# Nanobody design review: a Rhodospirillales HTH cro/C1-type domain-containing protein

Target, an HTH cro/C1-type domain-containing protein from Rhodospirillales (possibly one domain of it): MDIRRQFGQILRDARTSSGLTQEELAFRAGMNVTYLSDIERGRWNPSLAMIVDLAVGLGVHPSDLLKGLVVDAATPERVRKKPKD

Starting nanobody, numbered sequentially along the chain: QVQLQESGGGLVQAGGSLRLSCAASGGTFSILVMGWFRQAPGKEREFVAASKWSDGRTYYADSVRGRFTISRDNAKNTVYLEMNSLKPEDTAVYYCAAVVIYYGGGRLYKVEEFWGQGTQVTVSS

Here is the predicted structure of the unmutated complex.
């Protein structure tokens, strides 16, 4: 599972564990709810500022949203390429 | 405790305009976001508009985009909602909401939401 999908899952789990809807967390974080939904689905790579805003909205430290990420140490057969933009 | 005082609701004919205001007061706090939600009879409360306090970015529900304008006065901890081209389907109780942050020592902080009592907006055809 790529890093964006991992973060999206961590975020969704943290939000649902806090009892918040996507609309409620988006309001707390000061962002559009569609954008939040895209982050949770792994369709978007959030900026550092957005990660901080989400953590503040959840009442947690930003490290709590990052520490569960798994960096694969194995050499992959296919290297993920950056988007052209 | 943080208190939200709403004003500006009322009865207006379709196509008309109203301006809501909401002021936050009560103690020491920092605002992260202020905005408006609404609830029509028999429906769930829905988001209308919000202003992020740090940079002034605004966010709108699709149903009000282009007709409603949210603005803020940082010095007064006040948010305004200008509602233009009102339709009967805009009839609802409008609630002000504020997200505030309180800092403790070190890395500790607390985020709370506060809600107004609501103000009735009725748009007659």
């Amino acid at each position: 599972m790529d890093i964006r999908r991992q973060f999206g899952q961590i975020l969704r789990d943290a939000r649902t564990s806090s009892g918040l809807t996507q609309e409620e967390l988006a309001f707390r974080a000061g962002m559009n709810v569609t954008y939040l939904s895209d982050i949770e689905r792994g369709r978007w790579n959030p900026s550092l500022a957005m990660i901080v805003d989400l953590a503040v909205g959840l009442g947690v430290h930003p490290s709590d949203l990052l520490k569960g990420l798994v960096v694969d140490a194995a050499t992959p057969e296919r290297v993920r390429k950056k988007p052209k933009d | 405790q943080v208190q939200l005082q709403e004003s500006g609701g009322g009865l207006v004919q379709a196509g008309g305009s109203l301006r809501l205001s909401c002021a936050a007061s009560g103690g020491t706090f920092s605002i992260l976001v202020m905005g408006w939600f609404r609830q029509a009879p028999g429906k769930e409360r829905e988001f209308v508009a919000a202003s992020k306090w740090s940079d002034g970015r605004t966010y709108y529900a699709d149903s009000v985009r282009g007709r409603f304008t949210i603005s803020r006065d940082n010095a007064k901890n006040t948010v305004y909602l200008e509602m233009n081209s009102l339709k009967p389907e805009d009839t609802a109780v409008y609630y002000c909401a504020a997200v505030v942050i309180y800092y403790g020592g070190g890395r500790l902080y607390k985020v709370e939401e506060f809600w107004g009592q609501g103000t009735q907006v009725t748009v007659s055809s």

All structures and binding outcomes here were computed from models of the complex, and none was measured.

1. The first candidate made K52V and A97I in the starting nanobody. K52, in CDR2, had formed a salt bridge with target D53 and lain against target G30, while A97, in CDR3, had rested on target F27. Versus the start, the variant was predicted to be a far weaker binder and was dropped. It yielded no reliable pose. Valine cannot pair with an acid, so the lost salt bridge was a plausible cause, though A97I could have contributed.

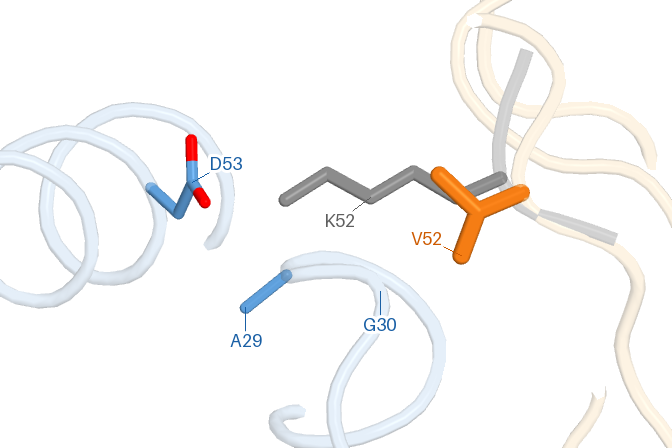
K52V near target A29, G30 and D53, with the old side chain in gray, the new one in orange and target residues in blue. The close-ups each come from a single predicted structure, whose polar contacts are dashed; the description keeps to bonds found in a majority of the models.

2. Next came G35I and Y109S. G35, in CDR1, had grazed target F27. Y109, in CDR3, had contacted target V56, G59 and V60 and hydrogen-bonded to the V60 backbone. Predicted affinity fell sharply, so the start remained the current lead. The complex could not be modeled with confidence. Isoleucine may have crowded F27, and serine probably lacked the reach of tyrosine.

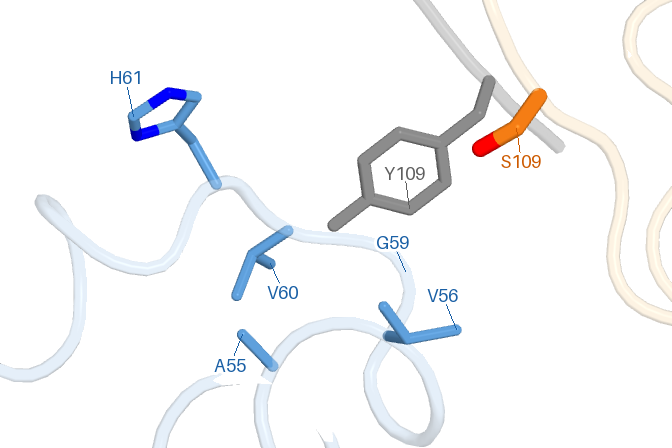
Y109S beside target A55, V56, G59, V60 and H61.

3. This candidate paired L32H in CDR1 with L108S in CDR3. L32 had only brushed target V56, and L108 had made no steady contact. Following these edits, the complex showed improved predicted binding, and the candidate became the current lead. H32 lay against target V56 and hydrogen-bonded to the target R28 backbone, while S108 stayed off the target. Binder I101 also reached V56, although binder E113 lost its packing on R28. Histidine's combination of a flat ring and polar nitrogens plausibly suited this spot, but neither edit was tested alone.

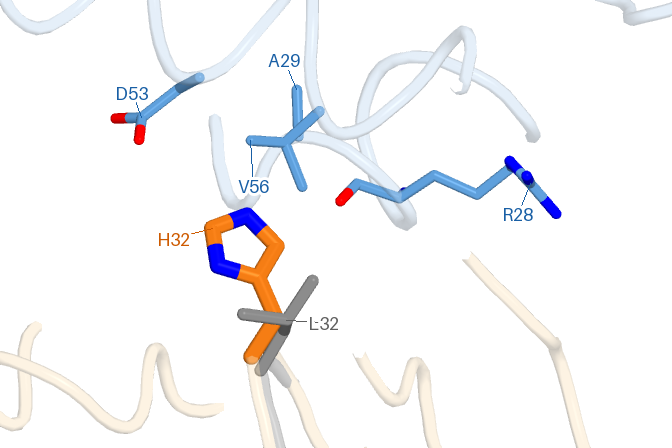
L32H among target R28, A29, D53 and V56.

4. H32G and R107K followed. H32 had held the contacts just described, and R107, in CDR3, had skimmed target H61. Binding was evaluated for the pair, which hurt it in the model, and neither edit was kept. G32 and K107 made no steady target contact, though binder E113 again packed against target R28. Removing the histidine side chain seemed the likelier cost, since R107 had contributed little contact.

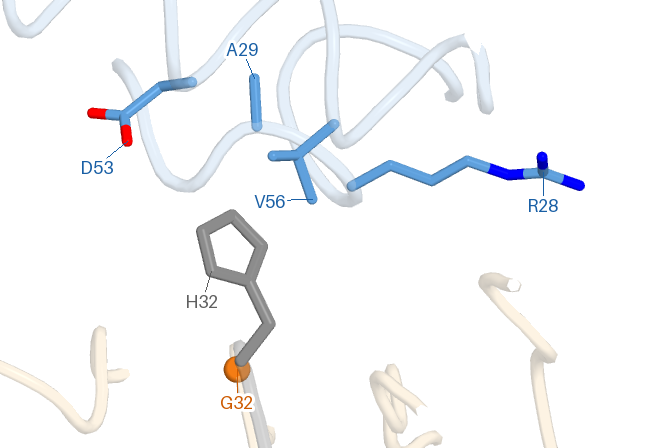
H32G near target R28, A29, D53 and V56.

5. Two tyrosines were edited, through Y59R and Y109F. Y59, in CDR2, had covered target G30, M31 and N32 and hydrogen-bonded to the G30 backbone. In the current lead, Y109 had contacted target V56 and hydrogen-bonded to the target backbone at A55, V56 and V60. The variant was predicted to bind worse and was set aside. R59 kept the G30 bond but lost N32, and F109 contacted only target H61. Phenylalanine lacks tyrosine's hydroxyl, which probably explained the vanished backbone bonds.

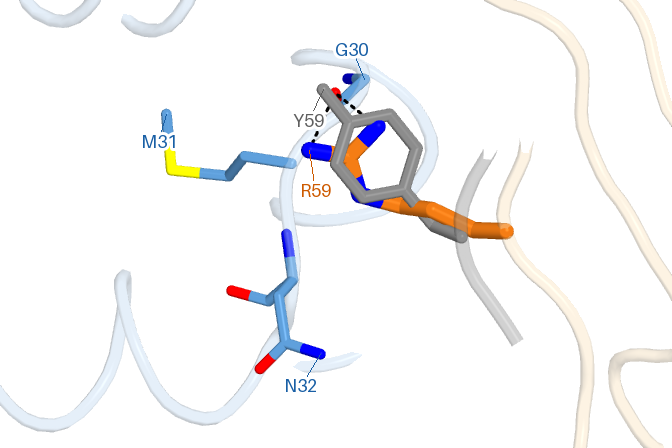
Y59R against target G30, M31 and N32.

6. This candidate carried A97Y and R107H, both in CDR3. A97 had sat against target F27, and R107 had lightly touched target H61. The computed binding call was a large loss, leaving the current lead in place. No dependable pose emerged. A tyrosine ring may have been too large for the space beside F27, although the effect of R107H could not be separated.

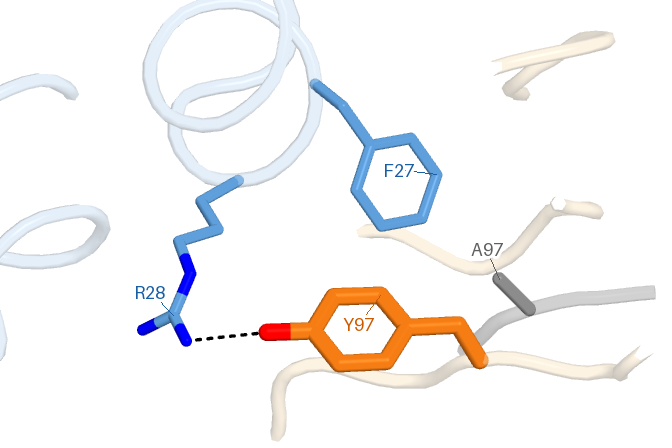
A97Y beside target F27 and R28.

7. Y109L and V111I were tried together in CDR3. Y109 had supplied hydrogen bonds to the target backbone around V56, and V111 had contacted target V56 and G59. Versus the current lead, the variant was predicted to be the weaker binder and was not retained. L109 only grazed V56, while I111 kept V56 but lost G59. As with phenylalanine, a purely nonpolar side chain at 109 apparently could not replace tyrosine.

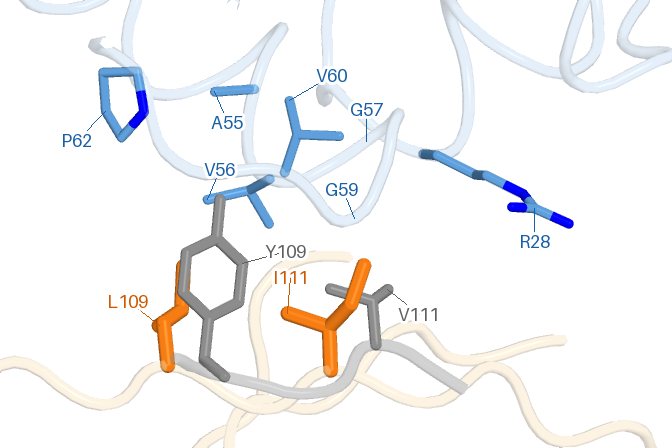
Y109L and V111I near target A55, V56, G57, G59, V60 and P62.

8. The next edits were M34L in CDR1 and V99F in CDR3. M34 had just reached target F27, and V99 had rested on target F27 and R28. Predicted affinity was essentially flat, so the current lead stood. L34 remained marginal, and F99 traded F27 for target V56 and G57 while keeping R28. Binder R107 engaged target H61 and S63, and binder E113 packed against R28, but binder Y59 lost target N32 and binder V111 lost V56. These shifts may have canceled out.

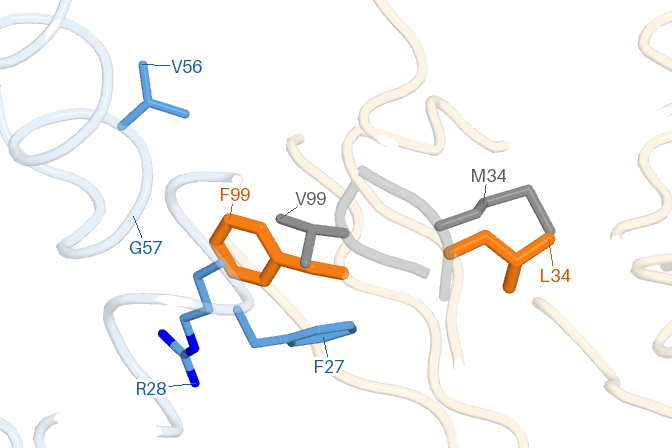
V99F and M34L around target F27, R28, V56 and G57.

9. This candidate combined V33T in CDR1 with V111S in CDR3. V33 had lain against target F27, and V111 against target V56 and G59. Following the edits, the modeled complex showed improved binding, and this became the current lead. T33 hydrogen-bonded to the F27 backbone, and S111 to the V56 backbone while still packing there. Binder H32 now bonded to the target A29 backbone and contacted target D53. Binder E113 packed against target R28, while binder V99 left F27. Small hydroxyl side chains probably satisfied backbone groups that valine could only cover, though the credit could not be divided.

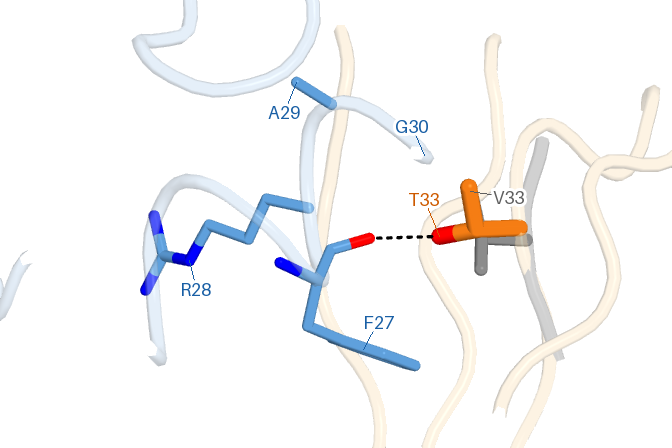
V33T beside target F27, R28, A29 and G30.

10. A98P and S111Y were made in CDR3. A98 had only skimmed target F27, and S111 had contacted target V56 and bonded to its backbone. In the model, these edits hurt binding severely, and both were discarded. The variant had no trustworthy pose. Tyrosine may not have fitted where serine sat, and proline, lacking a backbone NH, may have disturbed the base of the loop.

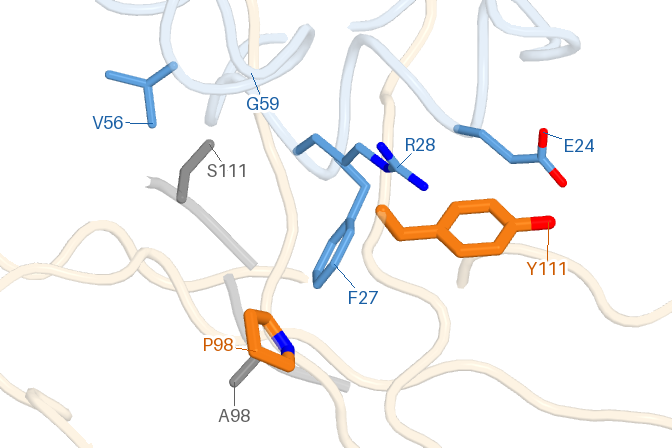
S111Y and A98P overlaid on the earlier design's pose, near target F27, R28, V56 and G59.

11. S108L and S111V restored two starting residues. S108 had made no steady contact, whereas S111 had hydrogen-bonded to the target V56 backbone. The variant was expected to bind the target worse, so both serines stayed. L108 remained off the target, and V111 contacted target V56 and G59 without that bond. Binder V99 regained target F27, but binder H32 lost target D53 and binder Y109 lost its packing on V56. This supported a role for the S111 hydroxyl, without excluding an indirect effect at 108.

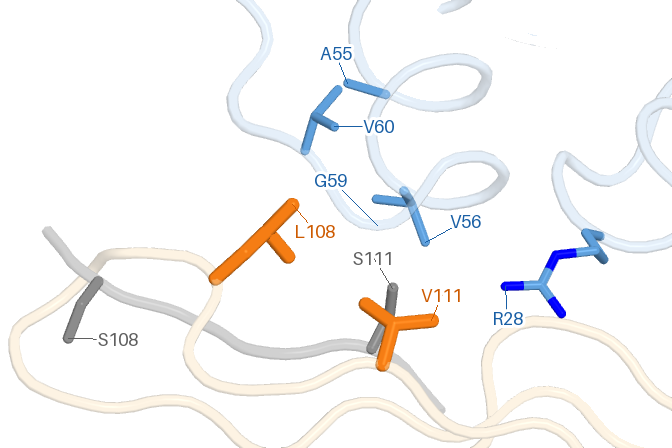
S111V and S108L, with target R28, A55, V56, G59 and V60.

12. G35S was paired with Y59T. G35 had been in slight contact with target F27, and Y59 had spanned the target's G30–N32 loop. The predicted binding call was a large loss, and the current lead was unchanged. No convincing pose was obtained. Threonine was probably too short to cover the loop, and even serine may have been too much at 35.

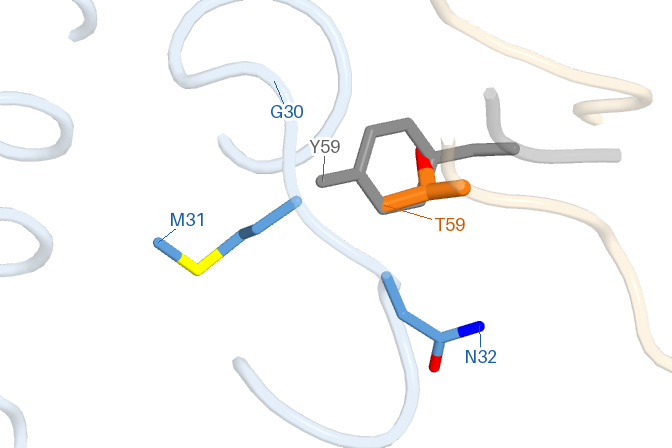
Y59T next to target G30, M31 and N32.

13. This candidate made the neighboring edits A97P and A98T. A97 had rested on target F27, which A98 had only grazed. Versus the current lead, the variant was predicted to be about as good a binder, and it was not adopted. P97 and T98 preserved those same contacts. Binder T33 added packing on F27 and a bond to the target R28 backbone, and binder F37 reached target E24, with no evident benefit. Compact proline apparently fitted beside F27.

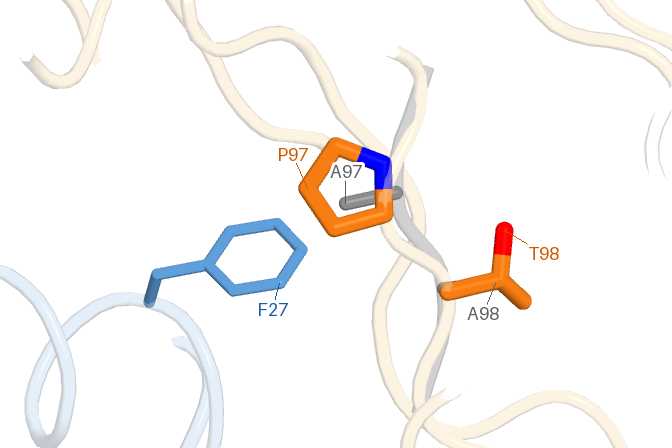
A97P and A98T beside target F27.

14. H32M and Y59Q came next. H32 had contacted target D53 and V56 and bonded to the target A29 backbone, and Y59 had bonded to the target G30 backbone while covering that loop. Predicted affinity dropped steeply, and the edits were not kept. M32 touched A29, D53 and V56 without a hydrogen bond. Q59 contacted target M31 and N32 and bonded to N32, but both it and binder K52 lost G30. New contacts from binder T33 and V99 around target F27 evidently did not offset the two lost backbone bonds.

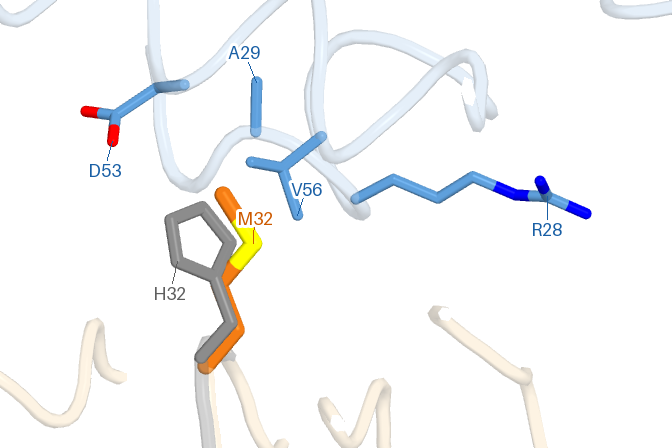
H32M among target R28, A29, D53 and V56.

15. Y59Q was then combined with I101F in CDR3. Y59 had held target G30, M31 and N32, and I101 had leaned on target V56. Following these edits, the complex showed greatly impaired predicted binding, so the current lead remained. Q59 again lost G30, while F101 still contacted V56. Binder H32 lost target A29 and D53, and binder Y109 no longer packed against V56. The repeat cast suspicion on glutamine at 59, although the larger F101 might also have displaced its neighbors.

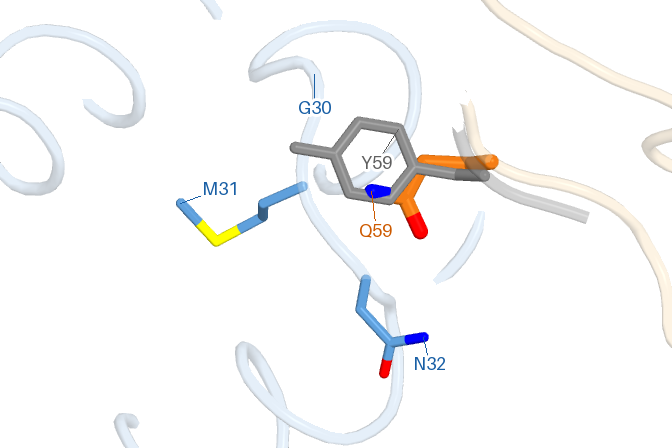
Y59Q against target G30, M31 and N32.

16. This candidate joined G35S with K52R. G35 had brushed target F27, and K52 had contacted target G30 and paired with target D53. The model indicated that the edits hurt binding badly, and neither was carried forward. The pose was unresolved. Arginine kept the positive charge, so its bulkier shape or the added side chain at 35 was a likelier cause than charge.

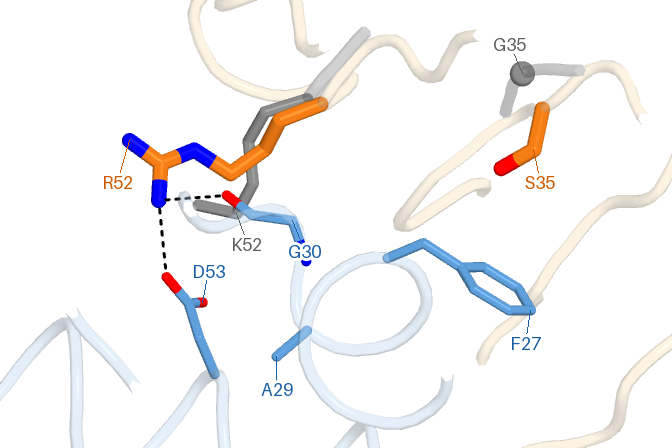
K52R and G35S near target F27, A29, G30 and D53.

17. M34F and G35S changed adjacent CDR1 residues, both of which had only lightly touched target F27. The variant was predicted to bind the target far worse and was dropped. It gave no reliable pose, and the faint original contacts did not explain so large an effect. Every candidate replacing G35 had behaved this way, suggesting a need for space or glycine's flexibility, though each had carried a second edit.

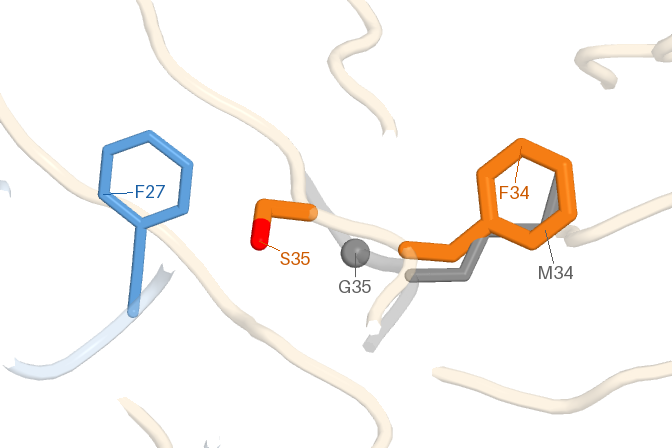
G35S and M34F beside target F27.

18. A97I was paired with A98L. A97 had contacted target F27, with A98 at the fringe of the same residue. The computed binding call was a loss, and the current lead held. I97 still rested on F27, but L98 made no steady contact. Binder T33 and F37 gained the same contacts as in candidate 13, so contacts explained the decline poorly. The larger side chains may have strained the base of CDR3.

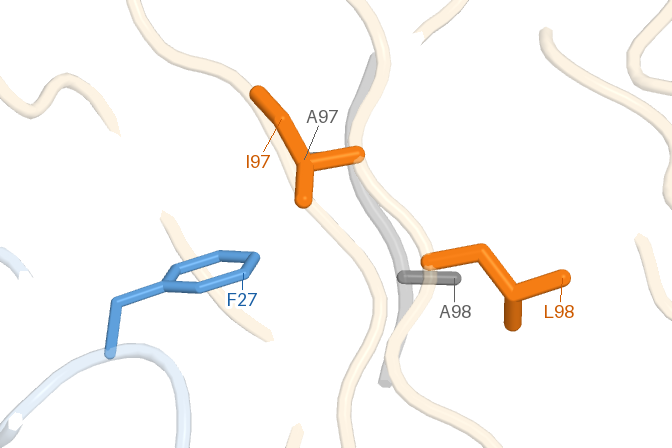
A97I and A98L next to target F27.

The best design overall was candidate 9, carrying L32H, V33T, L108S and V111S. It had a confidently modeled interface and was predicted to bind far better than the start.

Final sequence: QVQLQESGGGLVQAGGSLRLSCAASGGTFSIHTMGWFRQAPGKEREFVAASKWSDGRTYYADSVRGRFTISRDNAKNTVYLEMNSLKPEDTAVYYCAAVVIYYGGGRSYKSEEFWGQGTQVTVSS

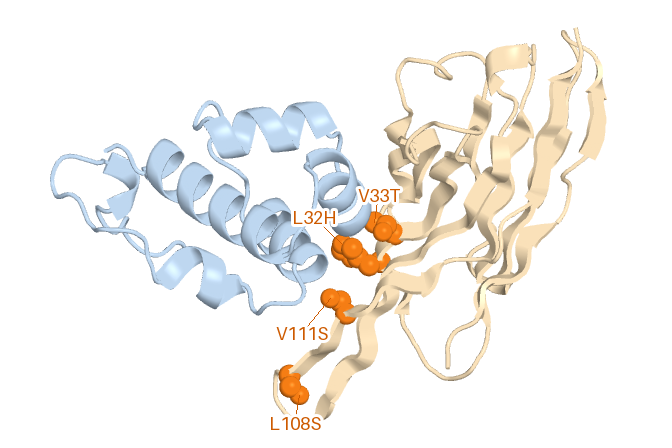
The whole final complex, with the target in pale blue, the binder in pale orange and side chains that differ from the start as orange spheres.

The predictions favored a binder that surrounded target F27 with nonpolar residues: framework F37 and F47, plus A50 and a compact side chain at 97. Binder F47 also bonded to target E23 through backbone, and binder K52 and E113 formed salt bridges with target D53 and R28. Of these binder positions, only 52 and 97 were varied.

Around that core, the models favored side chains able to hydrogen-bond to the target backbone. These were binder H32 to target A29, T33 to target F27, Y59 to target G30, Y109 to target V60 and S111 to target V56. Positions 33 and 111 suited small hydroxyl residues, while 59 and 109 did best with tyrosine's reach and polar tip. Binder H32, I101, Y109 and S111 together covered target V56.

The predictions argued against replacing binder G35, K52, H32 or either interface tyrosine, and against large side chains at 97, 98 or 111. Because every candidate carried two edits, each of these single-position preferences remained an inference.